# Editing a Nanobody Against a CheY-like Receiver Protein from *Sagittula*

The target is a CheY-like receiver protein from *Sagittula*, and the binder is a nanobody. Residues are numbered sequentially along each chain as shown, not by an antibody scheme.

Target sequence: MKRTPNVIVIEDNDDDYEALTFAFEQDGAAGLDIERCTTAQEAENSLVRLRNRTDIAREDRVLIILDLRLPGLSGFELLKTMRQDPHLRRIPVIVLSSSSNQSDVIESYVTGANAYIRKPRNFDGYLKMVASFRMFWTGCAELPVLG

Starting nanobody sequence: DVQLVESGGGLVQAGGSLRLSCAASGFTISSYRTYWGRQAPGKGREWVSGISRNTGMTAYASSVKGRFTISRDNAKNTLYLQMNNLKPEDTALYYCVKHYNSLDYISLRSDESYYWGQGTQVTVSS

The structures here, and the verdicts on whether an edit raises, lowers or preserves binding, are all computed; none is measured.

## 1. Y35→D + T55→P

As for Y35→D + T55→P, the binder ends up binding far worse, by prediction, than the template (the running best, here the starting nanobody). The template stays as it is. Y35, in CDR1, packs on the target's F22 and E25 and hydrogen-bonds to E25. T55, in CDR2, packs on the target's D15. The mutant's modelled placement is too uncertain to say which contacts survive. A likely factor is charge: aspartate at 35 brings a negative group towards the acidic E25. The trial does not separate this from the effect of proline at 55.

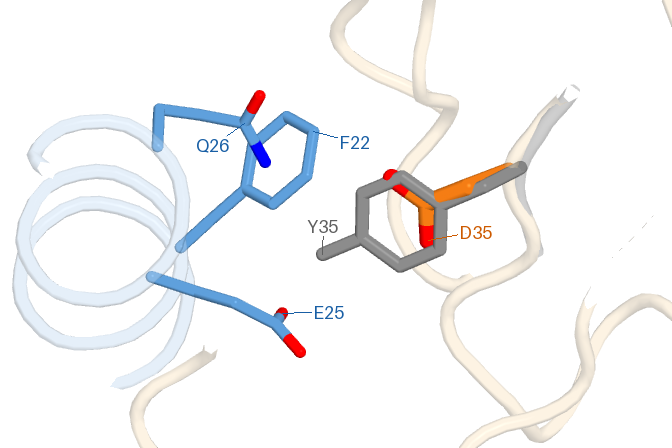
Y35→D, with the old side chain in gray, the new one in orange and the target's F22, E25 and Q26 in blue, the variant being laid onto the earlier design's pose. Here and below, any dashes link polar atoms that lie close in one sampled model; the text counts only contacts that most of the models share.

## 2. Y35→S + L103→I

Once Y35→S + L103→I is made, the interaction with the target is predicted to be severely undermined, and the template is kept. Y35 offers the target's F22 and E25 an aromatic ring as well as a hydrogen bond to E25. L103, in CDR3, contributes a hydrogen bond from its backbone to the target's Y17. No dependable pose emerges for the mutant, so its new contacts are unknown. Serine is polar but small, and the loss of the ring's packing surface may be what hurts. L103→I exchanges one greasy side chain for another of similar size, though its share of the result is not isolated.

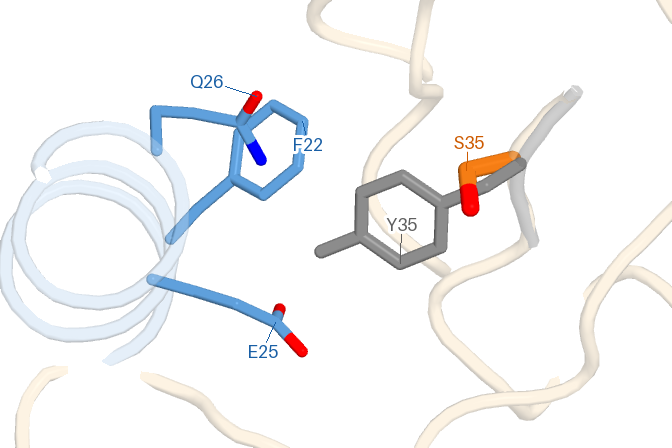
Y35→S, laid onto the earlier design's pose, with the target's F22, E25 and Q26.

## 3. S52→R + D104→T

The S52→R + D104→T variant is predicted to bind the target far worse, so neither edit is carried forward. S52, in CDR2, is a small residue packed on the target's E18 and F22. D104, in CDR3, pairs backbone to backbone with the target's R36. The model gives no reliable position for the mutant. Arginine could in principle attract E18, but it is much larger than serine, and crowding at this site is a plausible cause. Whether threonine at 104 also does harm cannot be told from this pair.

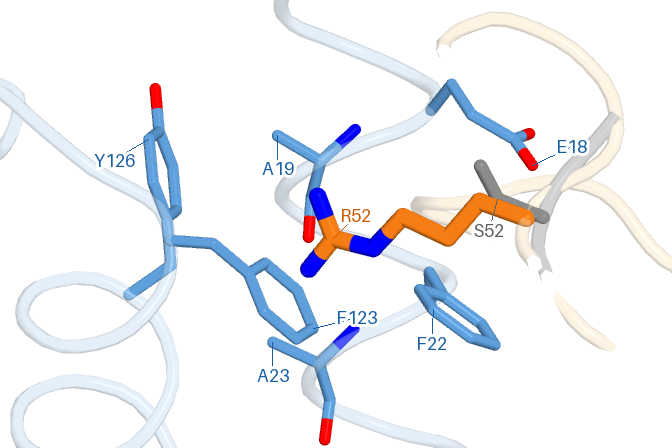
S52→R, laid onto the earlier design's pose, with the target's E18, A19, F22, A23, F123 and Y126.

## 4. L103→F + Y105→L

It is L103→F + Y105→L that is being evaluated, and the resulting binder is predicted to be a looser binder of the target than the running best. The template is unchanged. Both positions lie in CDR3. L103 reaches the target's Y17 through a backbone hydrogen bond, while Y105 packs on the target's D33 and E35. The mutant's contacts cannot be read with confidence. One reasonable inference is that leucine, being purely greasy, is a poor companion for two acidic residues. The larger phenylalanine at 103 may matter too.

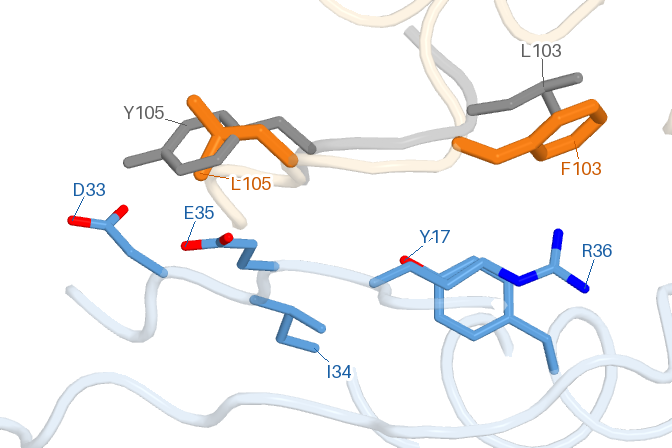
Y105→L and L103→F, with the target's Y17, D33, I34, E35 and R36.

## 5. R33→I + S52→T + R53→G + N54→R

Against the running best, R33→I + S52→T + R53→G + N54→R is predicted to leave the binder a poorer binder, and the template stands. In CDR1, R33 forms salt bridges with the target's E18 and E25, hydrogen-bonds to T21 and packs on T21 and F22; I33 retains only the packing on F22. In CDR2, T52 keeps F22 but not E18, and G53 loses R53's salt bridge and backbone hydrogen bond to E18. R54 adds a salt bridge with the target's D14 and a backbone hydrogen bond to E18, but sits near the like-charged R36. On balance, the new arginine probably does not repay the charged contacts given up.

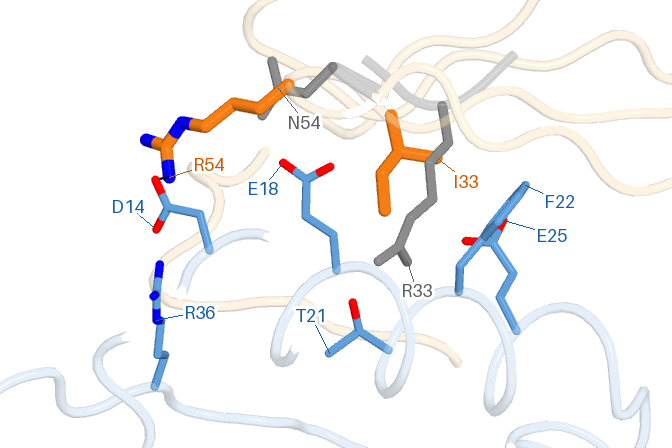
R33→I and N54→R, with the target's D14, E18, T21, F22, E25 and R36.

## 6. R33→I

As for R33→I, the binder ends up binding far worse, according to the prediction, and R33 remains in the template. This edit is tested alone. The arginine's partners are the target's E18 and E25 by salt bridge, T21 by hydrogen bond, and T21 and F22 by packing. The mutant's placement is not trustworthy, so the remaining contacts are unknown. Isoleucine can pack against F22 but has neither charge nor polar group to offer the two glutamates, which probably explains the loss in this template.

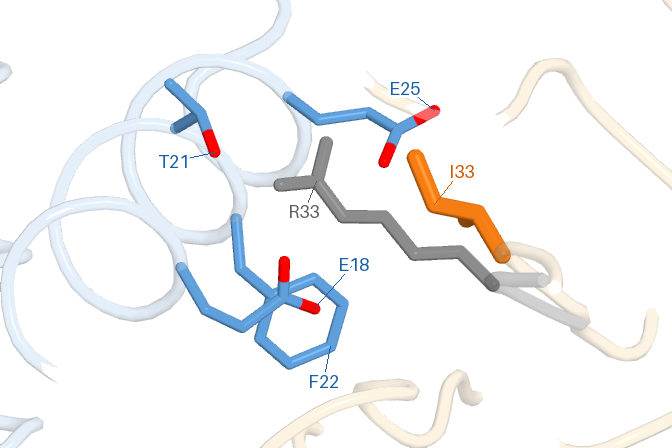
R33→I, laid onto the earlier design's pose, with the target's E18, T21, F22 and E25.

## 7. R33→N + L108→M

Once R33→N + L108→M is made, the interaction with the target is predicted to be preserved much as in the running best; the template is not replaced. N33 gives up both salt bridges but packs on the target's F22 and hydrogen-bonds to E25. In CDR3, M108 reproduces all of L108's contacts: packing on the target's F24, E25 and L32, and backbone pairing with L32. Elsewhere, S52 and the backbone of N54 gain hydrogen bonds to the target's E18. These polar contacts may offset the lost charge pairs.

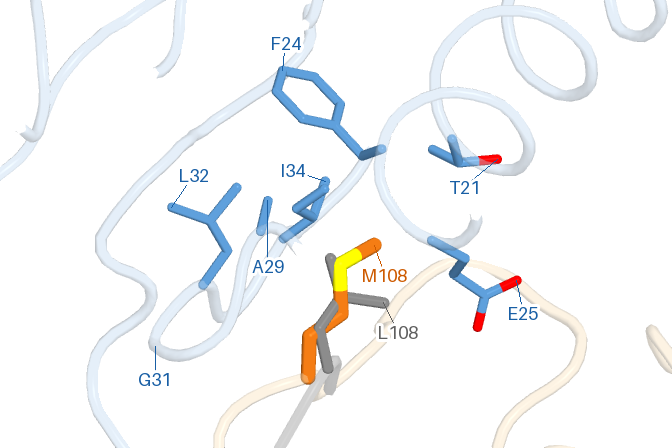
L108→M, with the target's T21, F24, E25, A29, G31, L32 and I34.

## 8. R33→K + S107→D

The R33→K + S107→D variant is predicted to bind the target far worse, and the template carries on unaltered. Lysine keeps the positive charge of R33, which faces the target's E18 and E25. S107, in CDR3, hydrogen-bonds to the target's D33. No firm pose is available for the mutant. Because lysine preserves the charge at 33, the more suspicious change is the aspartate at 107, which would set one negative group near another. That remains an inference, since the two edits are not tested apart.

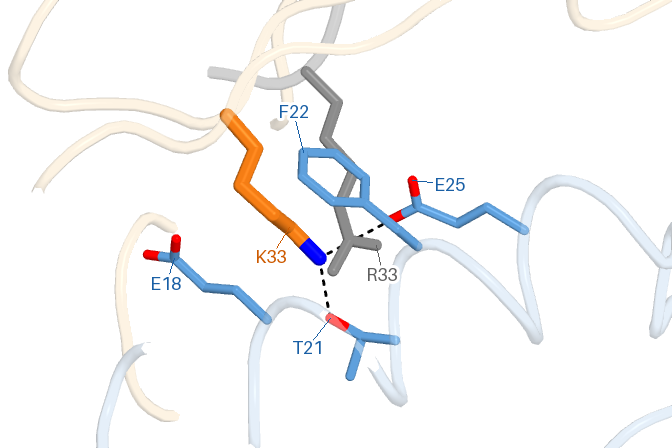
R33→K, laid onto the earlier design's pose, with the target's E18, T21, F22 and E25.

## 9. M57→Y + Y105→R

It is M57→Y + Y105→R that is being evaluated, and the resulting binder is predicted to be a tighter binder of the target than the running best. Both edits enter the template. In CDR2, Y57 keeps M57's packing on the target's A19, F22 and F123 but loses that on E18. In CDR3, R105 gives up Y105's packing on D33, keeps that on E35, and adds a salt bridge with E35. Opposite charges meeting at 105 are a likely source of the gain, though the pair does not show how much Y57 contributes.

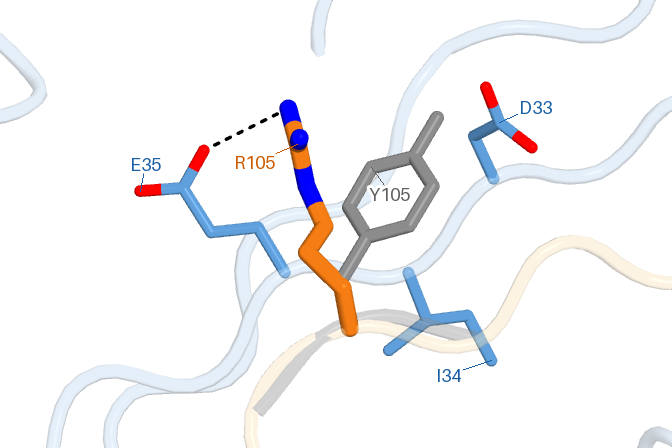
Y105→R, with the target's D33, I34 and E35.

## 10. D104→I

Against the running best, D104→I is predicted to leave the binder a better binder, and I104 joins the template. The backbone pairing with the target's R36 is the same before and after. Elsewhere, Y35 gains packing on the target's E25 and a hydrogen bond to Q26, and H99 gains a hydrogen bond to E25. The side chain's own contacts do not explain the improvement. Removing a negative charge from a loop that faces several acidic target residues may help.

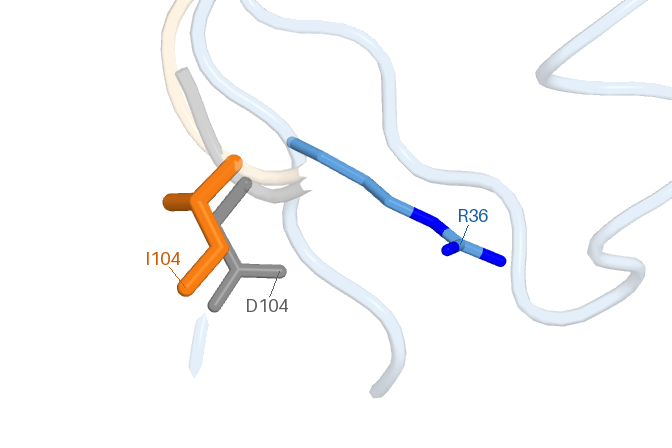
D104→I, with the target's R36.

## 11. H99→R + I104→M

As for H99→R + I104→M, the binder ends up binding better, by prediction, and both edits are carried forward. In CDR3, H99's hydrogen bond to the target's E25 becomes a salt bridge from R99. M104 retains the backbone pairing with R36. Y35 loses its packing on F22 and its hydrogen bond to Q26, so the gain is not free. The stronger positive charge of arginine beside E25 is the likeliest reason, although I104→M is not tested separately.

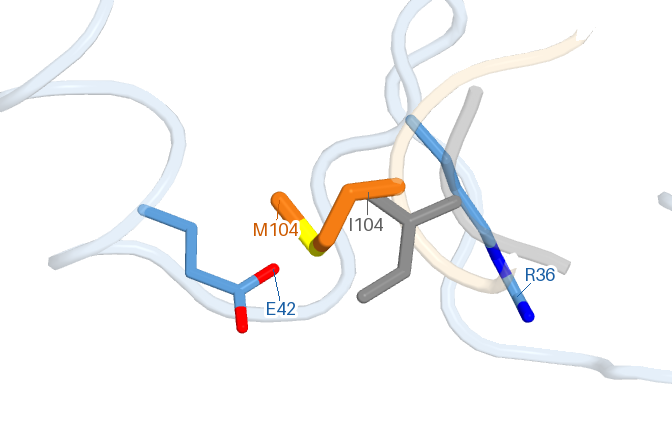
I104→M, with the target's R36 and E42.

## 12. R33→I + N54→R

Once R33→I + N54→R is made, the interaction with the target is predicted to be undermined, and the template keeps R33 and N54. I33 still packs on the target's E18 and F22 but loses R33's salt bridges with E18 and E25 and its hydrogen bond to T21. R54, previously an asparagine without a steady contact, packs on the target's D15 and forms a salt bridge with it. R53 also gains a salt bridge with D14. As the positive charge moves towards D14 and D15, the inference is that it does not make up for what is lost around E18 and E25.

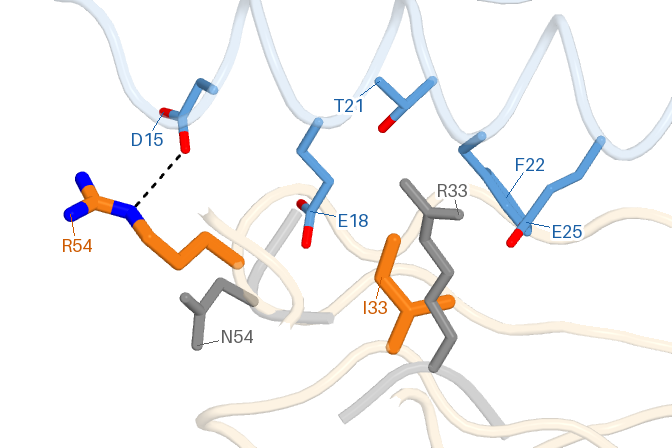
R33→I and N54→R, with the target's D15, E18, T21, F22 and E25.

## 13. R33→I + S52→T + R53→G + M104→G

The R33→I + S52→T + R53→G + M104→G variant is predicted to bind the target better, and all four edits enter the template. I33 and T52 both pack on the target's E18 and F22. G53 loses R53's salt bridge with E18 but keeps the backbone hydrogen bond. G104's backbone now bonds to Y17 instead of R36. N54 gains a hydrogen bond to D15, and R99 gains one to T21, a partner that R33 gives up. R99 may thus cover part of R33's former role, but no single edit can be credited.

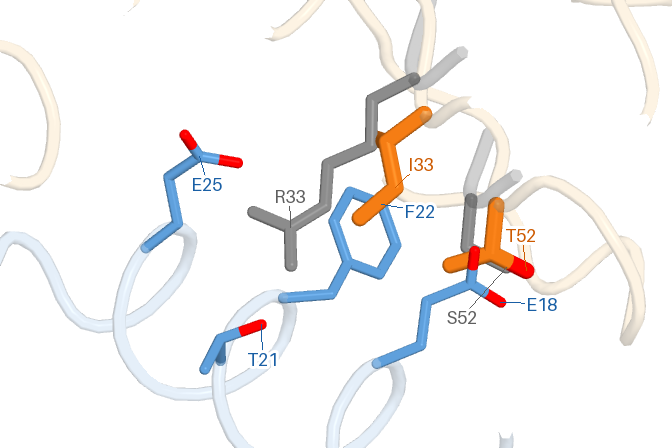
R33→I and S52→T, with the target's E18, T21, F22 and E25.

## 14. N54→R + S107→T

It is N54→R + S107→T that is being evaluated, and the resulting binder is predicted to be about as tight a binder of the target as the running best. The template stays put. R54 turns N54's hydrogen bond to the target's D15 into a salt bridge. T107 packs on G31 and hydrogen-bonds to D33, where S107 makes only slight contact. Meanwhile, R105 loses its hydrogen bond to the backbone of R3 and its packing on P5. Gains and losses plausibly cancel.

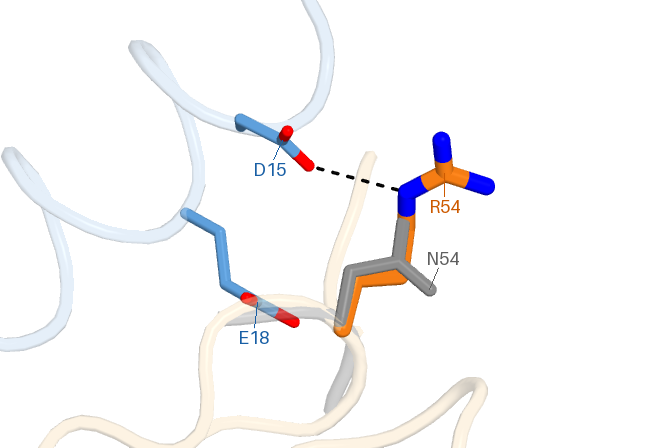
N54→R, with the target's D15 and E18.

## 15. Y35→D + I51→L

Against the running best, Y35→D + I51→L is predicted to leave the binder a far poorer binder, so both edits are dropped. Y35 packs on the target's E25 and hydrogen-bonds to it; D35 instead sits close to E25 with the same negative charge. In CDR2, residue 51 makes only slight contact with F22 before and after. R99 also loses its hydrogen bond to T21. Repulsion between D35 and E25 is the most likely reason.

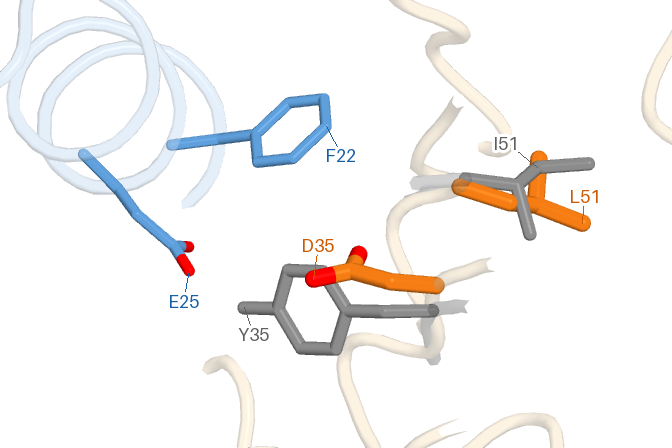
Y35→D and I51→L, with the target's F22 and E25.

## 16. S107→P + L108→Y

As for S107→P + L108→Y, the binder ends up binding far worse, the prediction says, and the template is retained. L108 packs on the target's F24, E25, L32 and I34 and pairs through its backbone with G31 and L32. Y108 packs on G31 and D33 instead, and the backbone pairing is gone. R105 also loses its salt bridge with E35. Tyrosine is probably too bulky for leucine's place, though proline at 107 may share the blame.

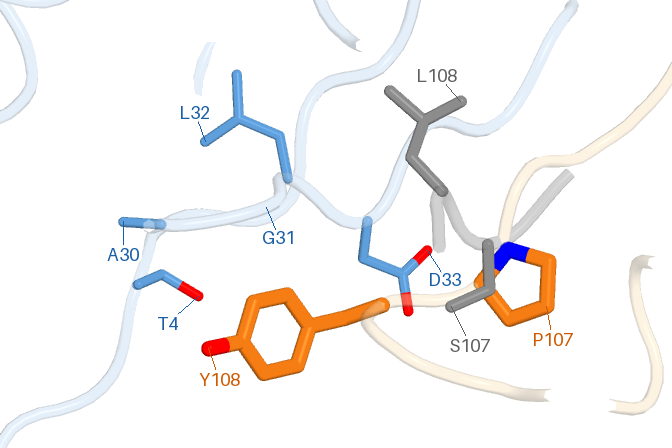
L108→Y and S107→P, with the old binder laid onto the new pose and the target's T4, A30, G31, L32 and D33.

## The overall best

The best design is the template formed at trial 13. It differs from the start by R33→I, S52→T, R53→G, M57→Y, H99→R, D104→G and Y105→R, and is predicted to bind far better than the starting nanobody.

Final nanobody sequence: DVQLVESGGGLVQAGGSLRLSCAASGFTISSYITYWGRQAPGKGREWVSGITGNTGYTAYASSVKGRFTISRDNAKNTLYLQMNNLKPEDTALYYCVKRYNSLGRISLRSDESYYWGQGTQVTVSS

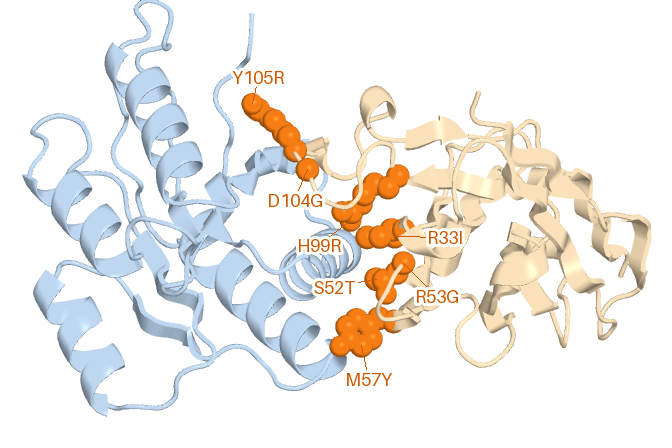
The whole final complex, with the target in pale blue, the binder in pale orange and the side chains that differ from the start as orange spheres.

## What this target wants from a binder

The predictions favor a binder that answers the target's acidic residues with well-placed positive charge and its greasy patches with side chains that fit. Arginine at 105 meets D33 and E35 in the final model, and arginine at 99 meets E25. Both arrive in improving pairs, so their individual worth is likely rather than proven.

Position 35 favors tyrosine, which combines a ring with a hydrogen bond to E25. Aspartate and serine there both accompany large predicted losses, always alongside a second edit. Position 108 favors a slim greasy residue: leucine and methionine make the same contacts, whereas tyrosine, tested with a proline beside it, loses most of them. At 57, tyrosine suits the patch formed by A19, F22 and F123, again with the credit shared.

Position 33 depends on its surroundings. Isoleucine alone is costly in the starting design, yet it belongs to the improving set once R99 is in place. R99 is not sufficient by itself, because isoleucine with arginine at 54 still fares worse. Small residues at 52 and 53 fit that improving set, and asparagine at 54 serves as well as arginine there. At 104, removing aspartate is favored when isoleucine replaces it alone; methionine and glycine also appear in improving combinations.

The main things to avoid are negative charge near E25 or D33, bulk at 52 or 108, and the assumption that a new salt bridge always repays the contacts it displaces.